# Variants of a minibinder against a HIT family protein

The starting design was an 89-residue minibinder that paired its second strand with a strand of the target, a HIT family protein, and rested its second helix against the target's helices. All structures and outcomes here were computed, not measured.

Target sequence: MSGCVFCGIVAGEVPAFTVTDEPDGVAFLDTRPVFKGHVLVVPRTHLVTIADLPAETLPGYFRLVRRIAVAVQSGLGSGGTFVAMNNTVSQSVPHLHTHVVPRTKGDGLRGFFWPRTRYADDDEAKGFAERISAALA

Starting design: MEEIRKRFREALKGVPLSELPKSAEKAKEIILMEAEDYDEAEKFLFVFTDVAIDYLKERGVENNSMAASIWMKDGKIRLGFSISYDPNQ

Co-folded model of the target and the binder:
Amino acid sequence: MSGCVFCGIVAGEVPAFTVTDEPDGVAFLDTRPVFKGHVLVVPRTHLVTIADLPAETLPGYFRLVRRIAVAVQSGLGSGGTFVAMNNTVSQSVPHLHTHVVPRTKGDGLRGFFWPRTRYADDDEAKGFAERISAALA
Amino acid sequence: MEEIRKRFREALKGVPLSELPKSAEKAKEIILMEAEDYDEAEKFLFVFTDVAIDYLKERGVENNSMAASIWMKDGKIRLGFSISYDPNQ
Repeated sequence: MSGCVFCGIVAGEVPAFTVTDEPDGVAFLDTRPVFKGHVLVVPRTHLVTIADLPAETLPGYFRLVRRIAVAVQSGLGSGGTFVAMNNTVSQSVPHLHTHVVPRTKGDGLRGFFWPRTRYADDDEAKGFAERISAALA
Repeated sequence: MEEIRKRFREALKGVPLSELPKSAEKAKEIILMEAEDYDEAEKFLFVFTDVAIDYLKERGVENNSMAASIWMKDGKIRLGFSISYDPNQ
């Protein structure tokens, strides 16, 4: 869809720190992460909310989400993950994206109030993407 | 899978919209459970999402947030699920 940054990433037209690119979806780093290693998982087609995802594609999409959550934990050594989606409400890009955020005990995350951080540079971001990608099963 | 759906449907069946958090910032876990491994956790994520979609559609809600927390504790995978909606958006 014209003007959608996530469609641009899926098409290879907008640069991203891609973790994996598969038929069930594309996973790439959020450029303004809650915590470093914060991944976005998106469907390849322009669907706006989870309600728009065809029922037959739902299991494959969430299998990818689960695989990213495992890879974030194993690849980065985090204690867990926070998996979330906003459907219209607080959805800054109207293309379905599922957040997979690495979590550690005492990291301060409460509810859906998401303070942001940043990568020091592109090499750091690339390193996080590579570690997560290498941990994918 | 159908037994997991029954559990989620029963857990949400008696919950009116008025009892759900009315913003994502106030969202908190409303269903807690444990999974034996990540394959089971995947099934729970899929089924919760599917049941939550039906629950919200039945009540005419399109603006919502859904979340899951996945934690390792004492060798078990702890799962928490939440739904919120904003009736003013």

Binder residues 64, 66, 68 and 70 made the backbone hydrogen bonds between the strands. The helix contributed nonpolar contacts and salt bridges, and a loop around binder Ala24 touched target Phe112.

## Arginine in place of Trp71

Arginine in place of Trp71 made a poorer predicted binder than the start. The tryptophan, on the pairing strand, had lain against target Arg103 and Thr104, and the candidate could not be placed reliably. Losing a broad ring and bringing a positive charge near another may both have hurt.

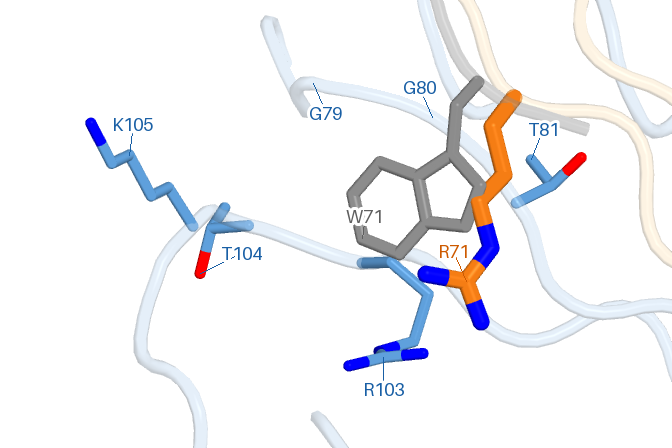
Arginine (orange) in place of binder Trp71 (gray), with target residues in blue, including Arg103, Thr104 and Lys105. Throughout, dashed lines are the polar contacts of just the one model drawn; some don't hold up in repeat predictions, and the text doesn't count them.

## Leucine in place of Ser65

Computed binding went down with leucine in place of Ser65. This strand serine had hydrogen-bonded to target Asn86 and touched target Phe112. No dependable pose emerged, perhaps because leucine lacks the hydroxyl and needs more room.

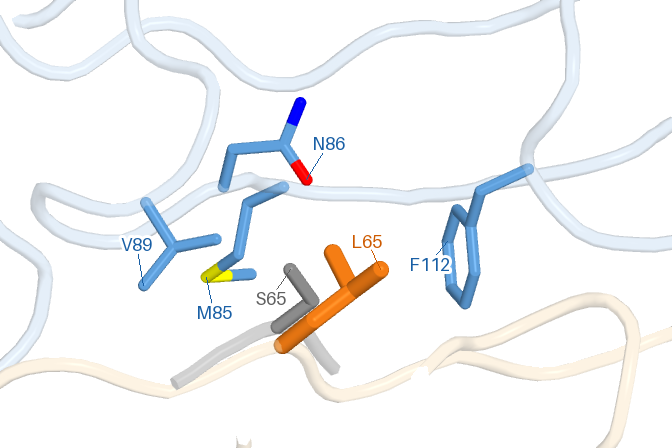
Leucine in place of Ser65, overlaid on the earlier pose near target Asn86 and Phe112.

## Glutamine in place of Glu42, tryptophan in place of Thr49, phenylalanine in place of Ser69

The calculation disfavored this candidate and left its position uncertain. On the binder helix, Glu42 had formed salt bridges with target Arg63 and Arg66, and Thr49 had fitted against target Ile50 and Phe62. Binder Ser69 had only grazed the target strand. Lost charge or added bulk could have been responsible.

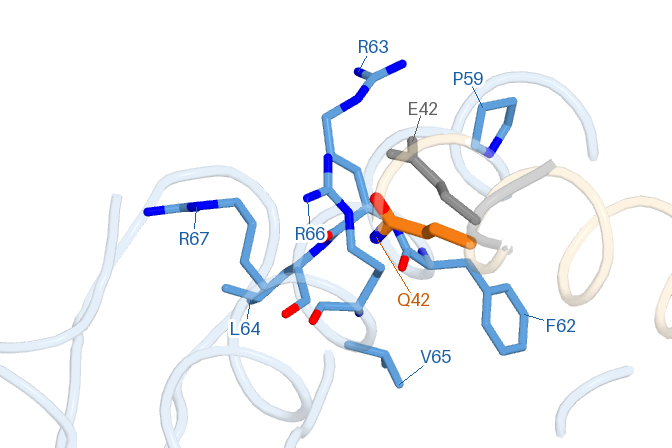
Glutamine in place of Glu42, overlaid on the earlier pose near target Arg63 and Arg66.

## Leucine in place of Met66

Leucine in place of Met66 gave a far better predicted binder, which became the running best. The strand kept its backbone hydrogen bond to target Met85, and the new side chain also packed against that residue, while binder Asn63 lost touch with target Thr88. Leucine, less flexible than methionine, may have fitted this nonpolar spot more snugly.

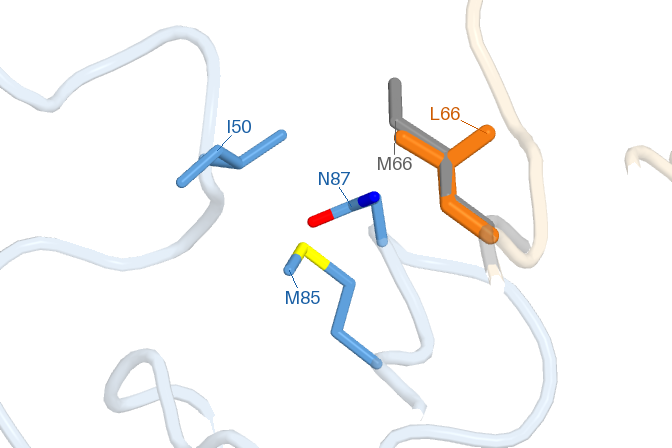
Leucine in place of Met66, with target Ile50, Met85 and Asn87.

## Lysine in place of Leu45, valine in place of Asn63, arginine in place of Ile70

These mutations came out far behind the running best in the prediction, with no trustworthy pose. Binder Leu45 had brushed target Phe62 and Arg66, Asn63 had touched target Val89, and Ile70 had paired with the backbone of target Thr81. Charges at two formerly nonpolar positions were a plausible cause, though neither was tested alone.

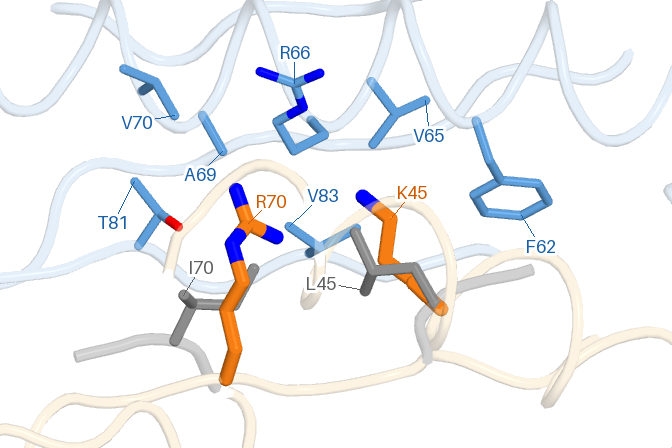
Arginine in place of Ile70 and lysine in place of Leu45, overlaid on the earlier pose near target Phe62, Arg66 and Thr81.

## Valine in place of Ala27, methionine in place of Glu42, arginine in place of Leu45

Computed binding fell sharply, and the candidate found no convincing placement. Binder Ala27 and Leu45 had made only marginal contacts, whereas Glu42 had engaged target Arg63 and Arg66. Removing that acid while adding a positive charge nearby probably suited the target's arginines badly.

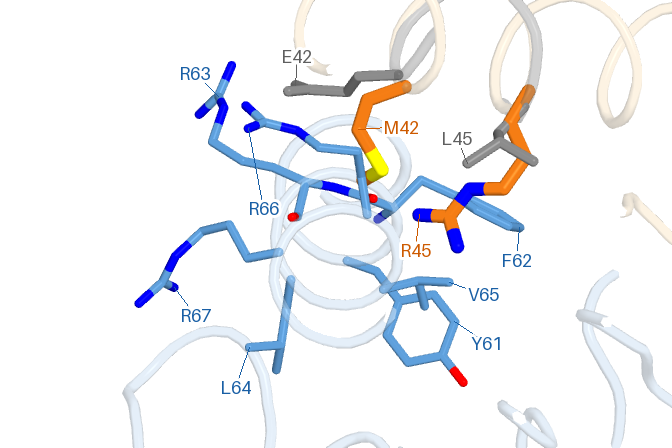
Methionine in place of Glu42 and arginine in place of Leu45, overlaid on the earlier pose near target Arg63 and Arg66.

## Glutamine in place of Glu25, leucine in place of Phe46, arginine in place of Ser69

This combination was strongly disfavored by the calculation. Binder Phe46 had covered target Leu58, Pro59 and Phe62, while the other two residues had scarcely reached the target. Without a reliable new pose, the contacts could not show which mutation mattered.

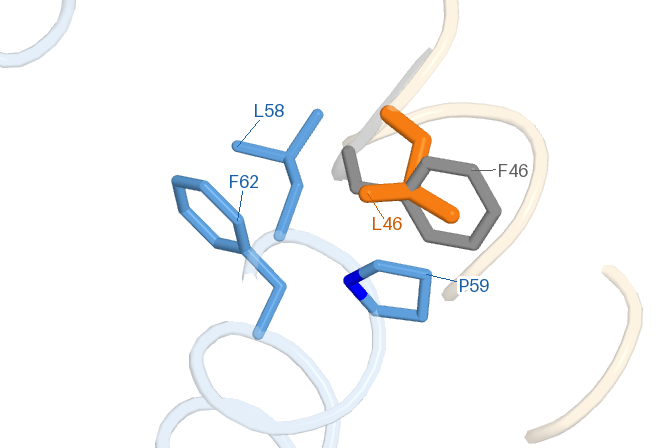
Leucine in place of Phe46, with target Leu58, Pro59 and Phe62.

## Isoleucine in place of Leu66

Isoleucine in place of Leu66 made a much poorer predicted binder. The backbone bond to target Met85 survived, but the side-chain packing did not. On the helix, binder Phe46 lost target Leu58 and binder Ile53 gained target Ala51. Since isoleucine and leucine differ only in branching, the site appeared sensitive to shape.

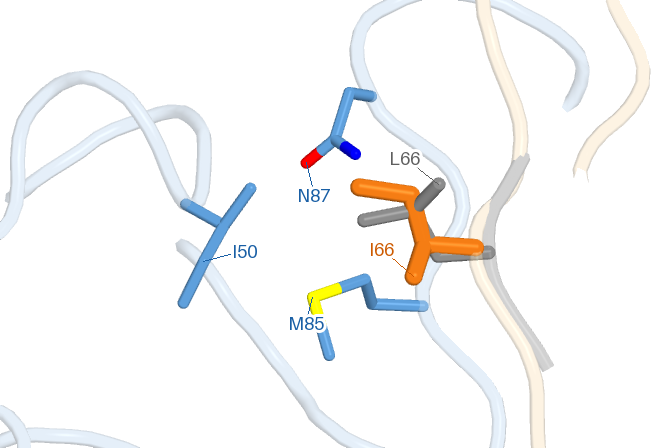
Isoleucine in place of Leu66, with target Ile50, Met85 and Asn87.

## Glutamate in place of Ala24

Computed binding was essentially unchanged with glutamate in place of Ala24, and the mutation was not kept. The loop alanine had touched target Phe112, whereas glutamate found no lasting partner. New contacts elsewhere, including binder Ser84 against target Phe112, may have compensated.

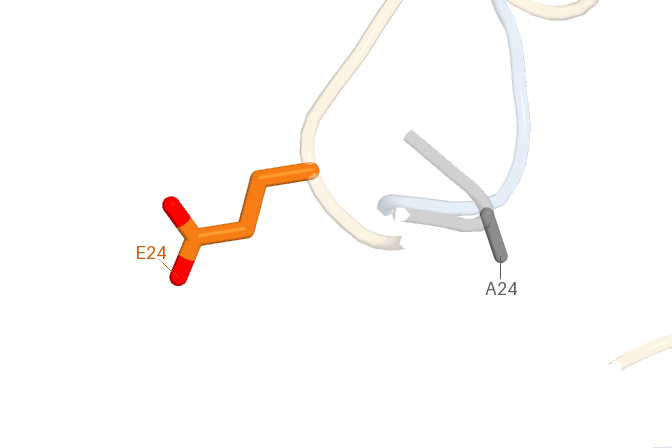
Glutamate in place of Ala24, with the old binder overlaid on the new pose and no target residue close enough to draw.

## Glycine in place of Ile70

With glycine in place of Ile70, the candidate came out behind in the prediction. The backbone bond to target Thr81 remained, but binder Tyr38 and Phe46 lost packing against target Arg66 and Pro59, respectively. Glycine forms strands poorly and has no side chain, so it may have loosened the surrounding structure.

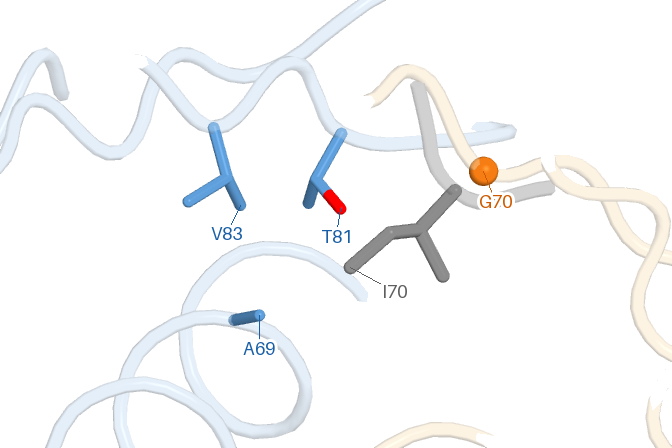
Glycine in place of Ile70, with target Ala69, Thr81 and Val83.

## Arginine in place of Met72

Arginine in place of Met72 was predicted to stabilize the complex and joined Leu66 in the running best. At this strand position, methionine had skimmed target Gln73 and Gly79, and arginine skimmed only the latter. The contacts did not explain the gain.

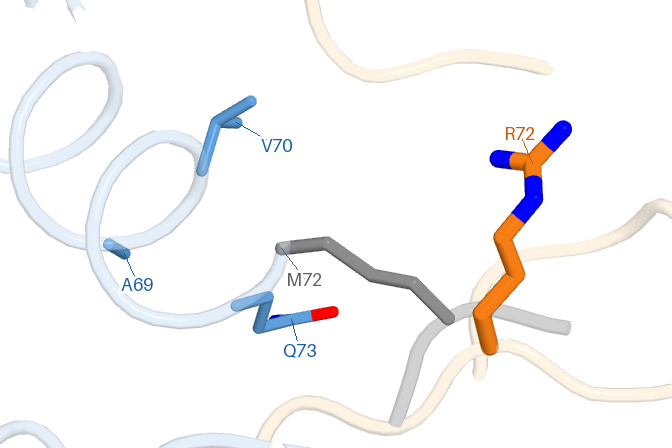
Arginine in place of Met72, with target Ala69, Val70 and Gln73.

## Glutamine in place of Phe46

The prediction put glutamine in place of Phe46 about level with the running best, so phenylalanine stayed. Glutamine lay against the same target residues, Leu58, Pro59 and Phe62, suggesting that this helix position did not require an aromatic ring.

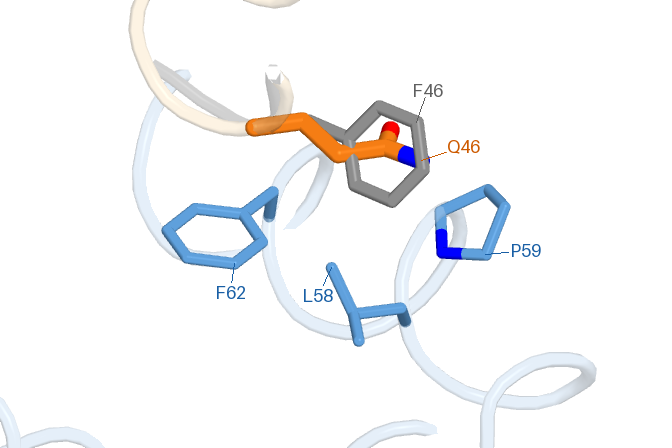
Glutamine in place of Phe46, with target Leu58, Pro59 and Phe62.

## Alanine in place of Glu42

Alanine in place of Glu42 was predicted to destabilize the complex. It still touched target Arg66, but the salt bridges to target Arg63 and Arg66 were gone. Made alone, this mutation supported the inference that the acid was useful beside those positive charges.

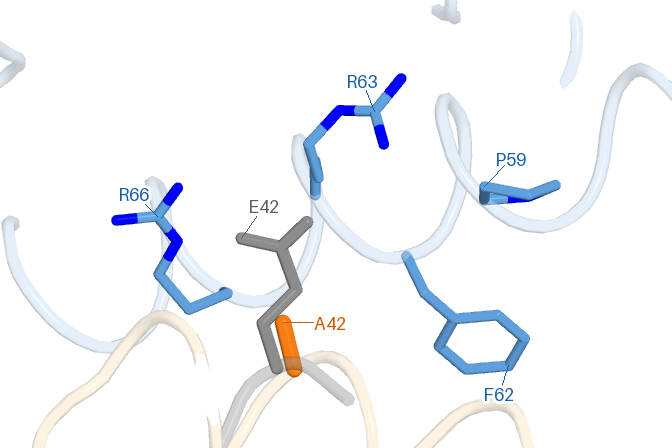
Alanine in place of Glu42, with target Pro59, Phe62, Arg63 and Arg66.

## Proline in place of Ala24

The calculation favored proline in place of Ala24, and it was carried forward. Proline kept the contact with target Phe112 and also reached target Val89. Binder Trp71 gained target Lys105 and binder Arg72 formed a backbone bond with target Gly79, although binder Leu66 no longer packed against target Met85. The ring may have steadied the loop while adding nonpolar surface.

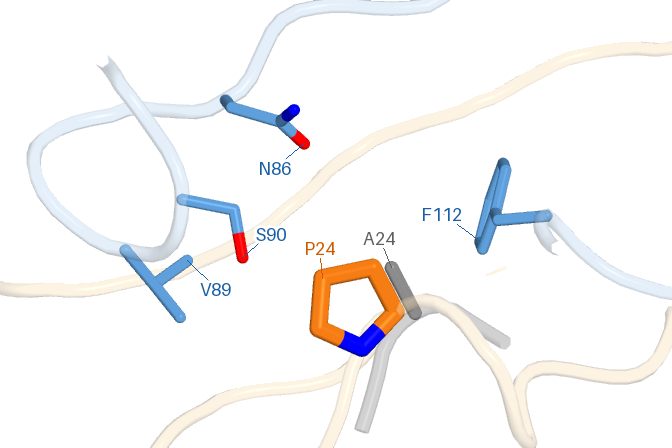
Proline in place of Ala24, with target Val89 and Phe112.

## Tryptophan in place of Asn64

Computed binding dropped steeply with tryptophan in place of Asn64. The strand asparagine had held target Asn87 through both backbone and side-chain hydrogen bonds, and the candidate's pose was left in doubt. A bulky ring probably could not reproduce that compact polar pairing.

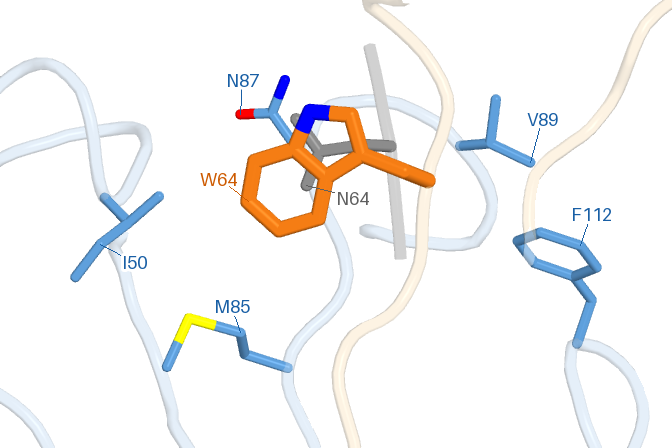
Tryptophan in place of Asn64, with target Met85, Asn87 and Val89.

## Isoleucine in place of Phe46, glutamate in place of Asp50, leucine in place of Ile70

Together these came out ahead in the prediction and entered the running best. Binder Ile46 retained the contacts with target Leu58, Pro59 and Phe62. Binder Glu50 just reached target Leu58, where aspartate had lacked a steady contact, and binder Leu70 kept its backbone's bonds to target Gln73 and Thr81. Elsewhere, binder Ile53 gained target Ala51, and binder Ser65 added contacts with target Met85 and Asn86. The interface may have settled more closely, but no single mutation could be credited.

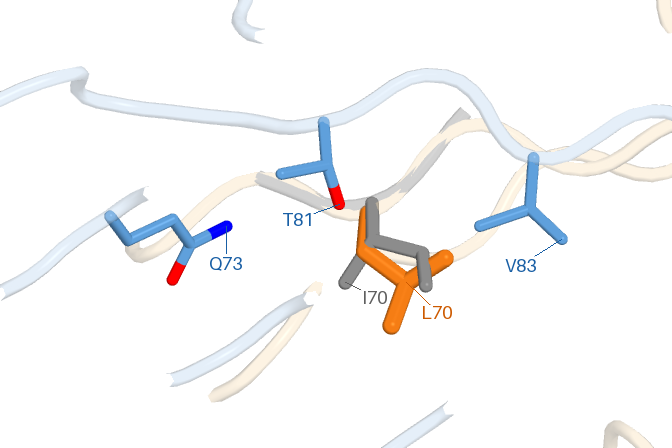
Leucine in place of Ile70, with target Gln73, Thr81 and Val83.

## The final design and what the target wants

The last candidate was the best overall and a far better predicted binder than the start, with a confidently modelled interface. It carried Pro24, Ile46, Glu50, Leu66, Leu70 and Arg72.

Final design: MEEIRKRFREALKGVPLSELPKSPEKAKEIILMEAEDYDEAEKFLIVFTEVAIDYLKERGVENNSLAASLWRKDGKIRLGFSISYDPNQ

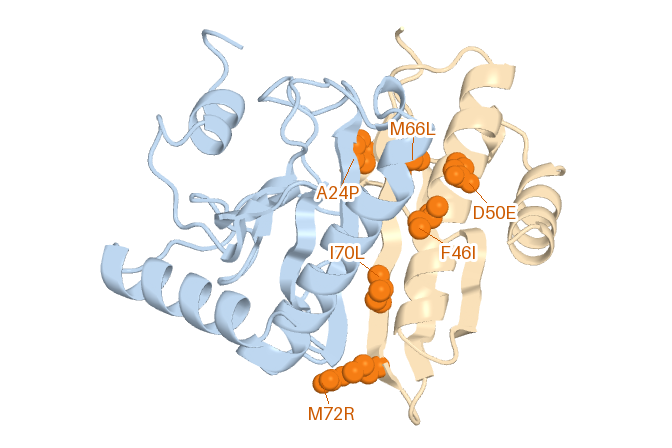
The final complex, with the target pale blue, the binder pale orange and side chains that differ from the start as orange spheres.

The predictions favored a binder strand paired along target residues 79 to 87. On that binder strand they preferred small polar side chains at 64 and 65, leucine over methionine or isoleucine at 66, an aliphatic residue at 70, tryptophan at 71 and arginine at 72. Proline was the preferred residue at loop position 24.

On the binder helix, they favored an acid at 42 facing target Arg63 and Arg66. Binder positions 46, 49 and 53 covered the nonpolar patch around target Ile50 and Phe62, with some freedom of side chain at 46. Binder Tyr38 and Asp39 also made contacts but were never varied.

The calculation disfavored bulk at binder positions 64 and 65, branching next to the backbone at 66, glycine at 70, arginine at 71 and loss of the acid at 42. Positive charges at 45, 69 and 70 appeared only in strongly disfavored combinations, so they were suspect, though never tested singly.